Target, a TusA family sulfurtransferase from Oceanirhabdus: MIQVDARGLACPQPIMKARDIIAENPQEFEIIVDTGAPKTNVPRFIKRSGYKVELIEKEDEVTIIARR

Starting nanobody: QVQLVESGGGLVQAGDSLRLSCAASGRTSSVLAMAWFRQAPGKEREFVAAIDSLFGETYYADSVRGRFTISKDNAKNTVNLRMNSLKSEDTAIYYCAASLRYRYDGYYTVEDFAYWGQGTQVTVSS

Structure prediction before any mutation:
């Protein structure tokens, strides 16, 4: 499963990383983001791209799990 | 840590309406979903309704769909449950719960919720 760390990146880099993963048409992947704006923007983008998302927030990071 | 305090329970007649509130405090920004569960005497705690903080999606148990409405006031960090057309089988202790998980399909279980309130009693007499 593809797993990508997008923490510490400025807008729009976390969304661009998710876009790059999705371009490879994976059935599932994980991306880790910070708890600020990426926490809502990245999963919204992934969901709009046709994936079912689950999020787990722990400490100051959010793991987004995407499946189709 | 997240603290949850329920209010609004009481004794009502069948067919009445009642509004429950759950005030959240502490590290509420980490909460991805809030829900109501209920437990009648001698029964297991059961899911009633949930609302997520990402998309505002709401989910209801079949037994309450069309009668109960869950809503969230983000400015006050409160979640409300408006219960209409109450029945005697709605009698239970109602618990507010908060989760650090988001589930796309709304199939939350008790295990998904890390924080719980102390509960508020709702009694519906016929």
């Amino acid at each position: 499963m593809i797993q990508v760390d997008a923490r510490g990146l400025a807008c729009p880099q976390p969304i661009m990383k998710a876009r790059d993963i999705i371009a490879e048409n994976p059935q599932e992947f994980e991306i880790i983001v910070d708890t600020g704006a990426p926490k809502t923007n990245v999963p919204r983008f992934i969901k709009r791209s046709g994936y079912k998302v689950e999020l787990i927030e722990k400490e100051d990071e959010v793991t987004i799990i995407a499946r189709r | 840590q997240v603290q949850l305090v329920e209010s609004g329970g009481g004794l009502v007649q069948a067919g009445d309406s009642l509004r429950l509130s759950c005030a959240a405090s502490g590290r509420t920004s980490s909460v991805l979903a809030m829900a109501w569960f209920r437990q009648a005497p001698g029964k297991e705690r059961e899911f009633v309704a949930a609302i997520d903080s990402l998309f505002g999606e709401t989910y209801y148990a079949d037994s309450v769909r069309g009668r109960f409405t869950i809503s969230k006031d983000n400015a006050k960090n409160t979640v409300n449950l408006r219960m209409n057309s109450l029945k005697s089988e709605d009698t239970a202790i109602y618990y507010c719960a908060a989760s650090l998980r988001y589930r796309y399909d709304g199939y939350y279980t008790v295990e998904d919720f890390a924080y719980w309130g102390q509960g508020t009693q709702v009694t519906v007499s016929s």

The site combined a helical face of the target (Lys39, Thr40, Pro43, Arg44 and Lys47) with a strand running from Lys52 to Glu57 and the loop residue Glu59. In the starting design, the binder's CDR3 ran along the strand, CDR2 met the helix, and CDR1 lay near target Lys39, Leu55, Glu57 and Glu59. Both chains are numbered sequentially, without an antibody numbering scheme.

All structures and effects described here were computed, and none was measured. Each variant was made from and compared with the template, meaning the best design up to that point. Substitutions always refer to the binder.

## Variant 1: Phe55Ala

Phe55Ala in CDR2 was predicted to be deleterious. The phenyl ring had rested against target Arg44 and Lys47, and with alanine the complex could not be modelled reliably. The long hydrocarbon stems of these basic residues probably offered a surface that a methyl group could not cover.

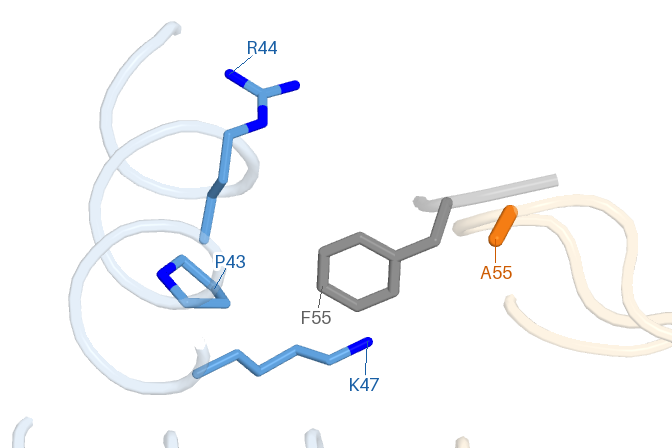
Phe55Ala near target Pro43, Arg44 and Lys47, with the old side chain in gray, the new one in orange and target residues in blue. Here and below, any dashes link polar atoms that lie close in one sampled model; the text goes by what most predictions agree on, which may be fewer bonds.

## Variant 2: Ser30Glu

The predicted effect of Ser30Glu in CDR1 was neutral. Serine had lain against target Glu57, whereas glutamate only grazed it, which may explain why the like charges were tolerated. The template kept serine.

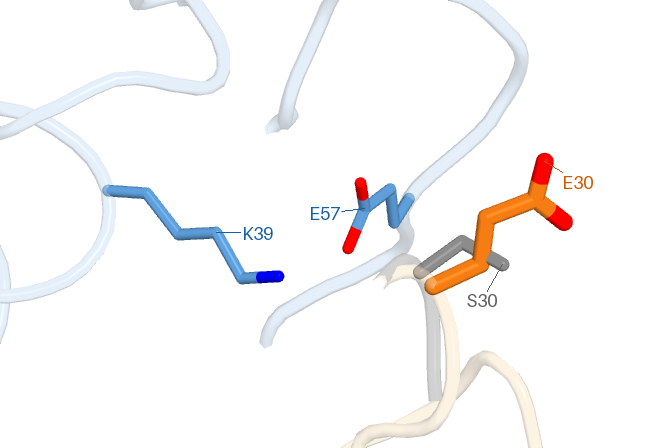
Ser30Glu with target Lys39 and Glu57.

## Variant 3: Leu100Arg

Leu100Arg in CDR3 was predicted to be beneficial and was carried forward. Both residues made the same backbone-to-backbone hydrogen bond with target Glu57. A positive charge might suit this acidic stretch, but no new salt bridge appeared to support that idea.

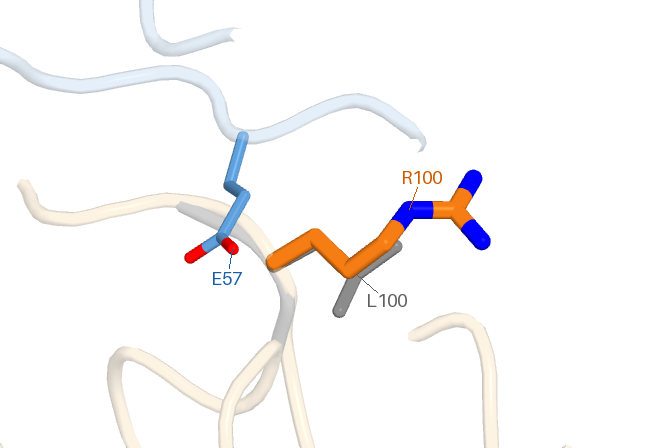
Leu100Arg beside target Glu57.

## Variant 4: Tyr102Trp

For Tyr102Trp in CDR3, the predicted effect was strongly negative. Tyrosine had contacted target Val53 and Leu55 while its backbone hydrogen-bonded to that of Leu55. Tryptophan left the binding mode uncertain, perhaps because its larger ring system could not fit while the backbones stayed paired.

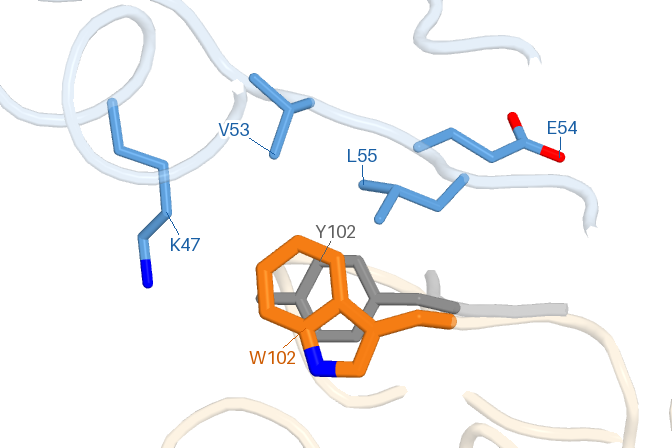
Tyr102Trp with target Lys47, Val53, Glu54 and Leu55.

## Variant 5: Leu32Ile

Leu32Ile in CDR1 was predicted to be neutral and was not kept. Leucine had touched target Leu55 and Glu57, while isoleucine touched Lys39 and Leu55. Binder Phe55 also picked up target Val53. Either aliphatic shape seemed adequate to cover target Leu55.

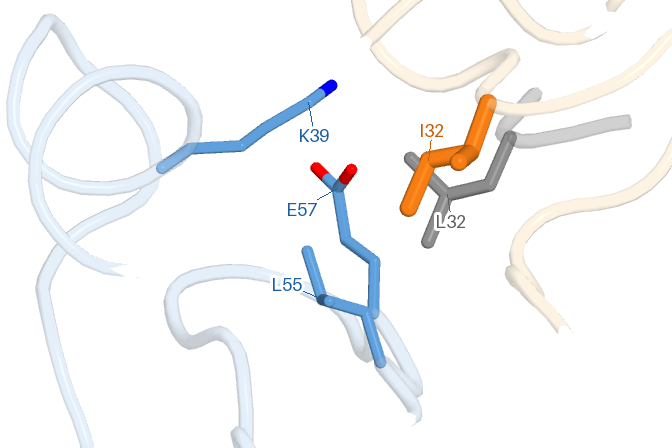
Leu32Ile with target Lys39, Leu55 and Glu57.

## Variant 6: Arg101Ile

Arg101Ile in CDR3 had a positive predicted effect and entered the template. Both side chains leaned on target Ile56. Isoleucine is nonpolar and favors extended backbones, so it plausibly made a better neighbor for this hydrophobic strand residue.

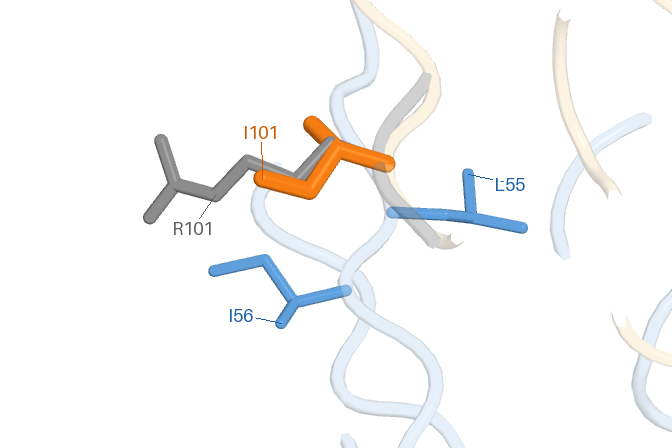
Arg101Ile near target Leu55 and Ile56.

## Variant 7: Val110Pro

Val110Pro in CDR3 made no appreciable difference to the prediction. Neither residue made a lasting contact with the target, and the loop apparently accommodated proline's restricted backbone. Valine was retained.

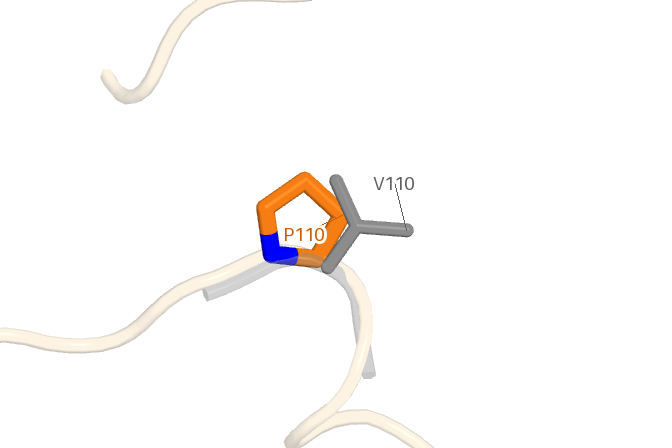
Val110Pro, with no target residue close enough to be drawn.

## Variant 8: Val31Thr

Val31Thr in CDR1 was predicted to be beneficial, and this variant became the template. Neither valine nor the similarly shaped but more polar threonine touched the target consistently, so the contacts did not explain the gain.

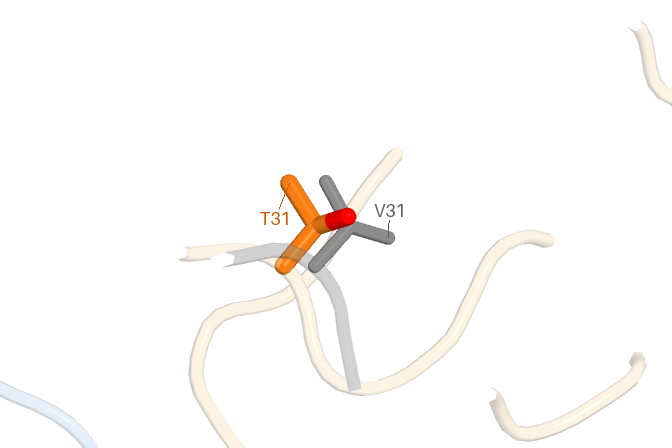
Val31Thr, with no target residue within drawing range.

## Variant 9: Phe55Tyr, Arg100Ile and Tyr102Arg

Together, Phe55Tyr, Arg100Ile and Tyr102Arg were predicted to be strongly deleterious. In the template, Phe55 covered target Arg44 and Lys47, while Arg100 and Tyr102 paired with the target strand at Glu57 and Leu55. The variant had no dependable placement. Contacts with both helix and strand were altered at once, so no single substitution could be blamed.

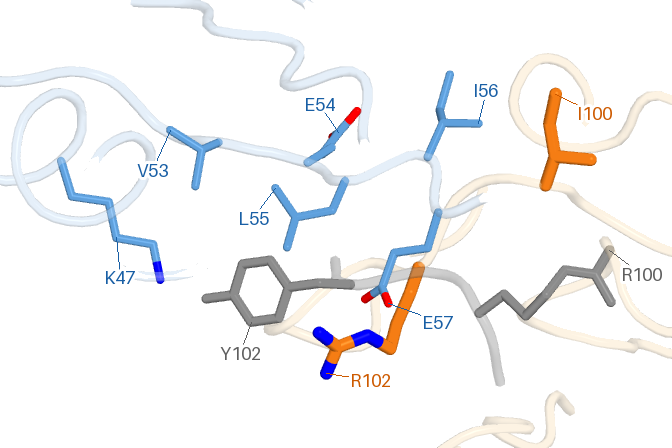
Tyr102Arg and Arg100Ile with target Lys47 and the strand from Val53 to Glu57.

## Variant 10: Phe55Tyr

On its own, Phe55Tyr had a negative predicted effect. Phenylalanine had contacted target Arg44 and Lys47, whereas tyrosine lay against Thr40 and Arg44 and hydrogen-bonded to the Thr40 backbone. Binder Tyr102 gained a hydrogen bond to target Lys47, but binder Leu54 lost contact with target Leu55. The hydroxyl appeared to shift the ring, at a cost in nonpolar packing that the new hydrogen bonds did not repay.

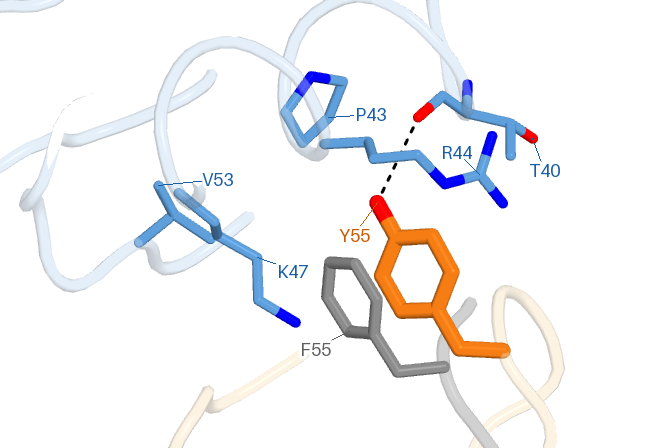
Phe55Tyr with target Thr40, Pro43, Arg44, Lys47 and Val53.

## Variant 11: Leu54Phe, Phe55Trp and Ile101Met

The combination of Leu54Phe, Phe55Trp and Ile101Met was predicted to be highly deleterious. Binder Leu54 had touched target Leu55 and made a backbone hydrogen bond to Arg44, next to the contacts of binder Phe55. Ile101 had only brushed the strand. No trustworthy complex emerged, possibly because the enlarged CDR2 side chains crowded the helix, though their effects were not isolated.

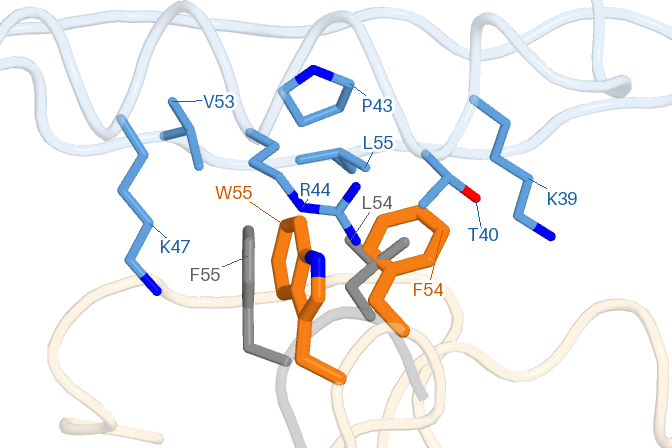
Leu54Phe and Phe55Trp near target residues including Pro43, Arg44, Lys47 and Leu55.

## Variant 12: Arg27Lys, Leu54Phe and Tyr102Trp

A large negative effect was predicted for Arg27Lys, Leu54Phe and Tyr102Trp together. Arg27 in CDR1 had formed a salt bridge with target Glu59 and a hydrogen bond to its backbone, and binder Leu54 and Tyr102 had both contacted target Leu55. The variant could not be positioned with confidence. Tyr102Trp alone had done the same, so little could be learned about the other substitutions.

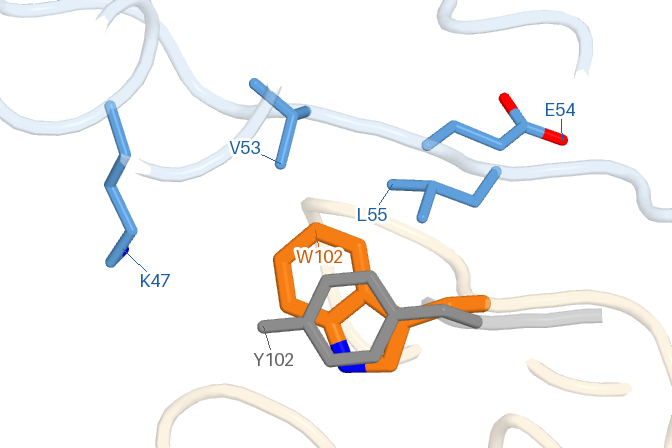
Tyr102Trp, one of this variant's substitutions, with target Lys47, Val53, Glu54 and Leu55.

## Variant 13: Leu54Ile

Leu54Ile in CDR2 was predicted to be beneficial and was adopted. Isoleucine preserved the contact with target Leu55 and the backbone hydrogen bond to Arg44, and also reached Lys39, Thr40 and Pro43. Binder Leu32 gained a contact with target Lys39, and binder Phe55 with target Val53. Branching closer to the backbone seemed to fill the space between helix and strand better without adding bulk.

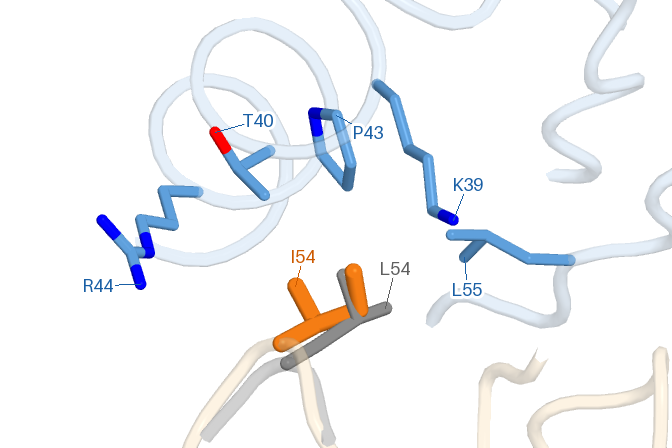
Leu54Ile among target Lys39, Thr40, Pro43, Arg44 and Leu55.

## Variant 14: Leu32Glu

The predicted effect of Leu32Glu was strongly negative. Leucine had nestled against target Lys39, Leu55 and Glu57, and glutamate gave no reliable binding mode. Unlike isoleucine, it would have put a charge against nonpolar Leu55 and near acidic Glu57, a likely penalty despite the neighboring lysine.

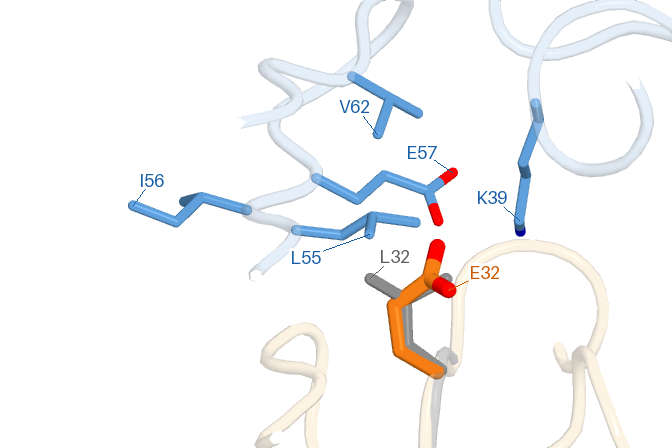
Leu32Glu laid onto the template's pose, with target Lys39, Leu55, Ile56, Glu57 and Val62.

## Variant 15: Thr31Ile, Gly56Asp and Phe113Ala

Thr31Ile, Gly56Asp (CDR2) and Phe113Ala (CDR3) were jointly predicted to be neutral and were not kept. Thr31 had skimmed target Lys39 and Glu57, but isoleucine made no persistent contact, nor did the other positions before or after. Binder Arg100 stopped resting against target Glu57, with little apparent net cost.

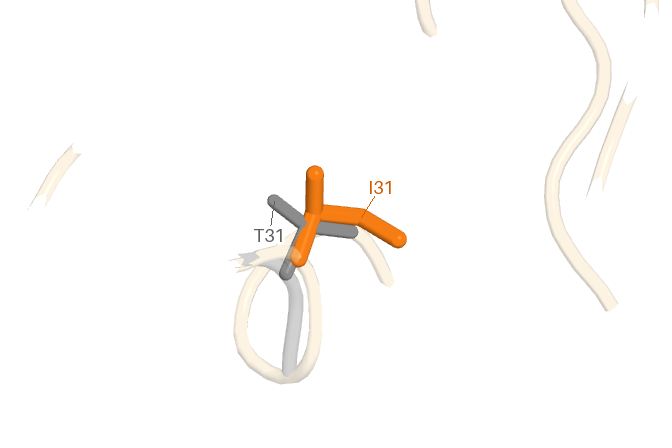
Thr31Ile, with no target residue near enough to be drawn.

## Variant 16: Thr31Gly

Thr31Gly left the prediction essentially unchanged, so threonine stayed. Glycine made the same glancing contacts with target Lys39 and Glu57, although binder Ser29 lost its backbone hydrogen bond to Lys39. Neither that bond nor the threonine side chain seemed essential.

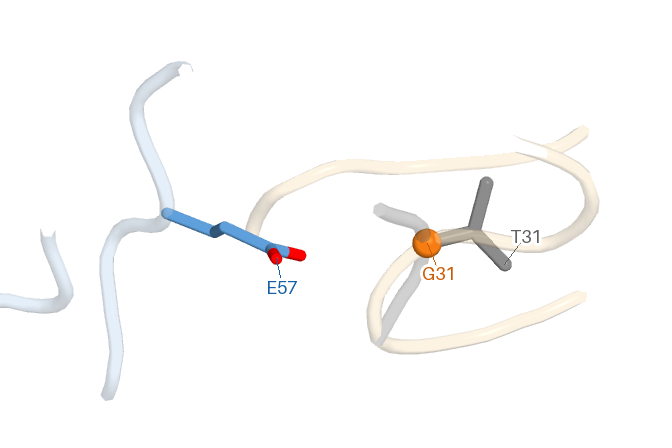
Thr31Gly near target Glu57.

## Variant 17: Ser29Thr

A neutral effect was predicted for Ser29Thr in CDR1, and the template was unchanged. Both residues hydrogen-bonded to target Lys39 through their backbone, an interaction that an extra methyl group need not disturb.

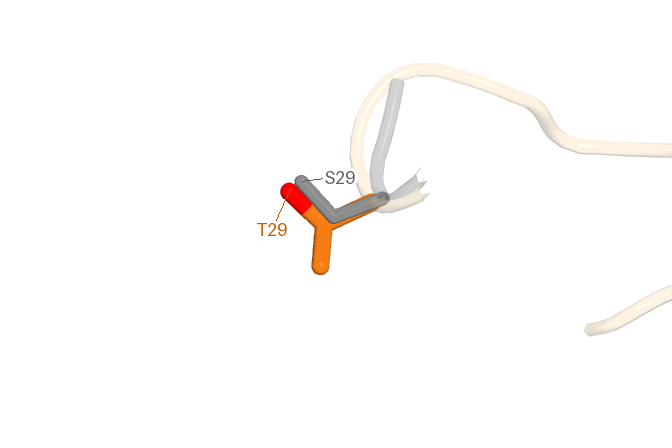
Ser29Thr, with no target residue drawn because none was close enough.

## Variant 18: Ser29Gly, Ser30Gly and Tyr102Leu

Ser29Gly, Ser30Gly and Tyr102Leu were together predicted to be beneficial, and all were carried forward. Position 29 lost its hydrogen bond to target Lys39, and both glycines only brushed target Glu57. Leu102 kept tyrosine's backbone pairing and side-chain contact with target Leu55 but no longer reached Val53. Binder Tyr104 gained a backbone hydrogen bond to target Glu54, while Arg100 again ceased to rest against target Glu57. A smaller residue at 102 may have let CDR3 settle along the strand, but the glycines could also have been responsible.

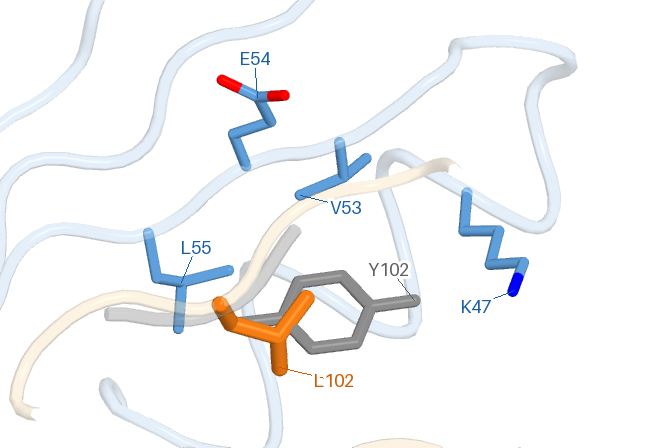
Tyr102Leu with target Lys47, Val53, Glu54 and Leu55.

## Variant 19: Glu57Asp

Glu57Asp in the binder's CDR2 was predicted to be neutral and was not adopted. The shorter acid kept the salt bridge with target Lys47, suggesting that charge mattered more than reach.

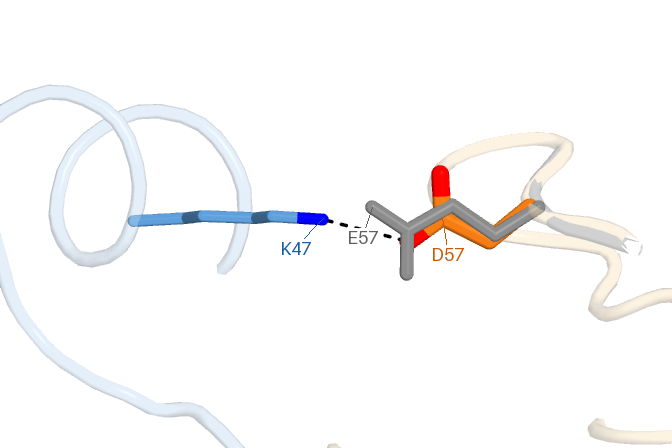
Binder Glu57Asp with target Lys47.

## What the predictions favored

The best design was variant 18, which carried Ser29Gly, Ser30Gly, Val31Thr, Leu54Ile, Leu100Arg, Arg101Ile and Tyr102Leu. It was predicted to be far better than the start, with a confidently modelled interface.

Final nanobody: QVQLVESGGGLVQAGDSLRLSCAASGRTGGTLAMAWFRQAPGKEREFVAAIDSIFGETYYADSVRGRFTISKDNAKNTVNLRMNSLKSEDTAIYYCAASRILRYDGYYTVEDFAYWGQGTQVTVSS

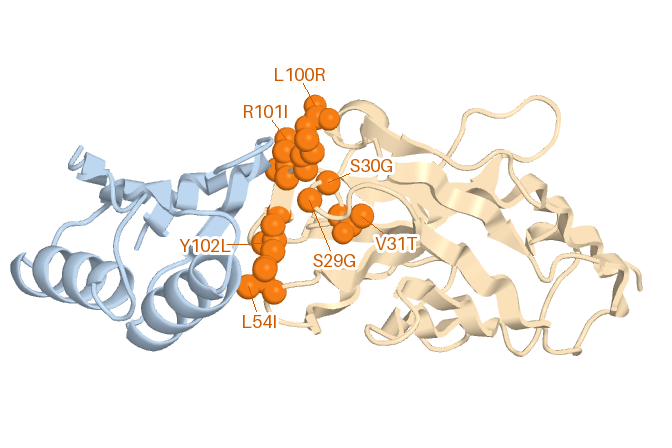
The final complex, with the target in pale blue, the binder in pale orange and side chains that differ from the start as orange spheres.

Along the target strand, the predictions favored backbone hydrogen bonds from binder positions 100, 102 and 104 to target Glu57, Leu55 and Glu54. Arginine was preferred to leucine at 100, and isoleucine to arginine at 101. Position 102 accepted tyrosine or, alongside the CDR1 glycines, leucine.

Across the helix and target Leu55, they favored closely fitting nonpolar side chains: leucine or isoleucine at binder position 32, isoleucine at 54 and phenylalanine at 55. Either acid at binder position 57 could pair with target Lys47, while positions 29 to 31 tolerated several residues.

The clearest things to avoid were tryptophan at binder position 102, glutamate at 32, and alanine or tyrosine at 55. Phenylalanine at 54, tryptophan at 55 and arginine at 102 were also suspect, but appeared only in deleterious combinations.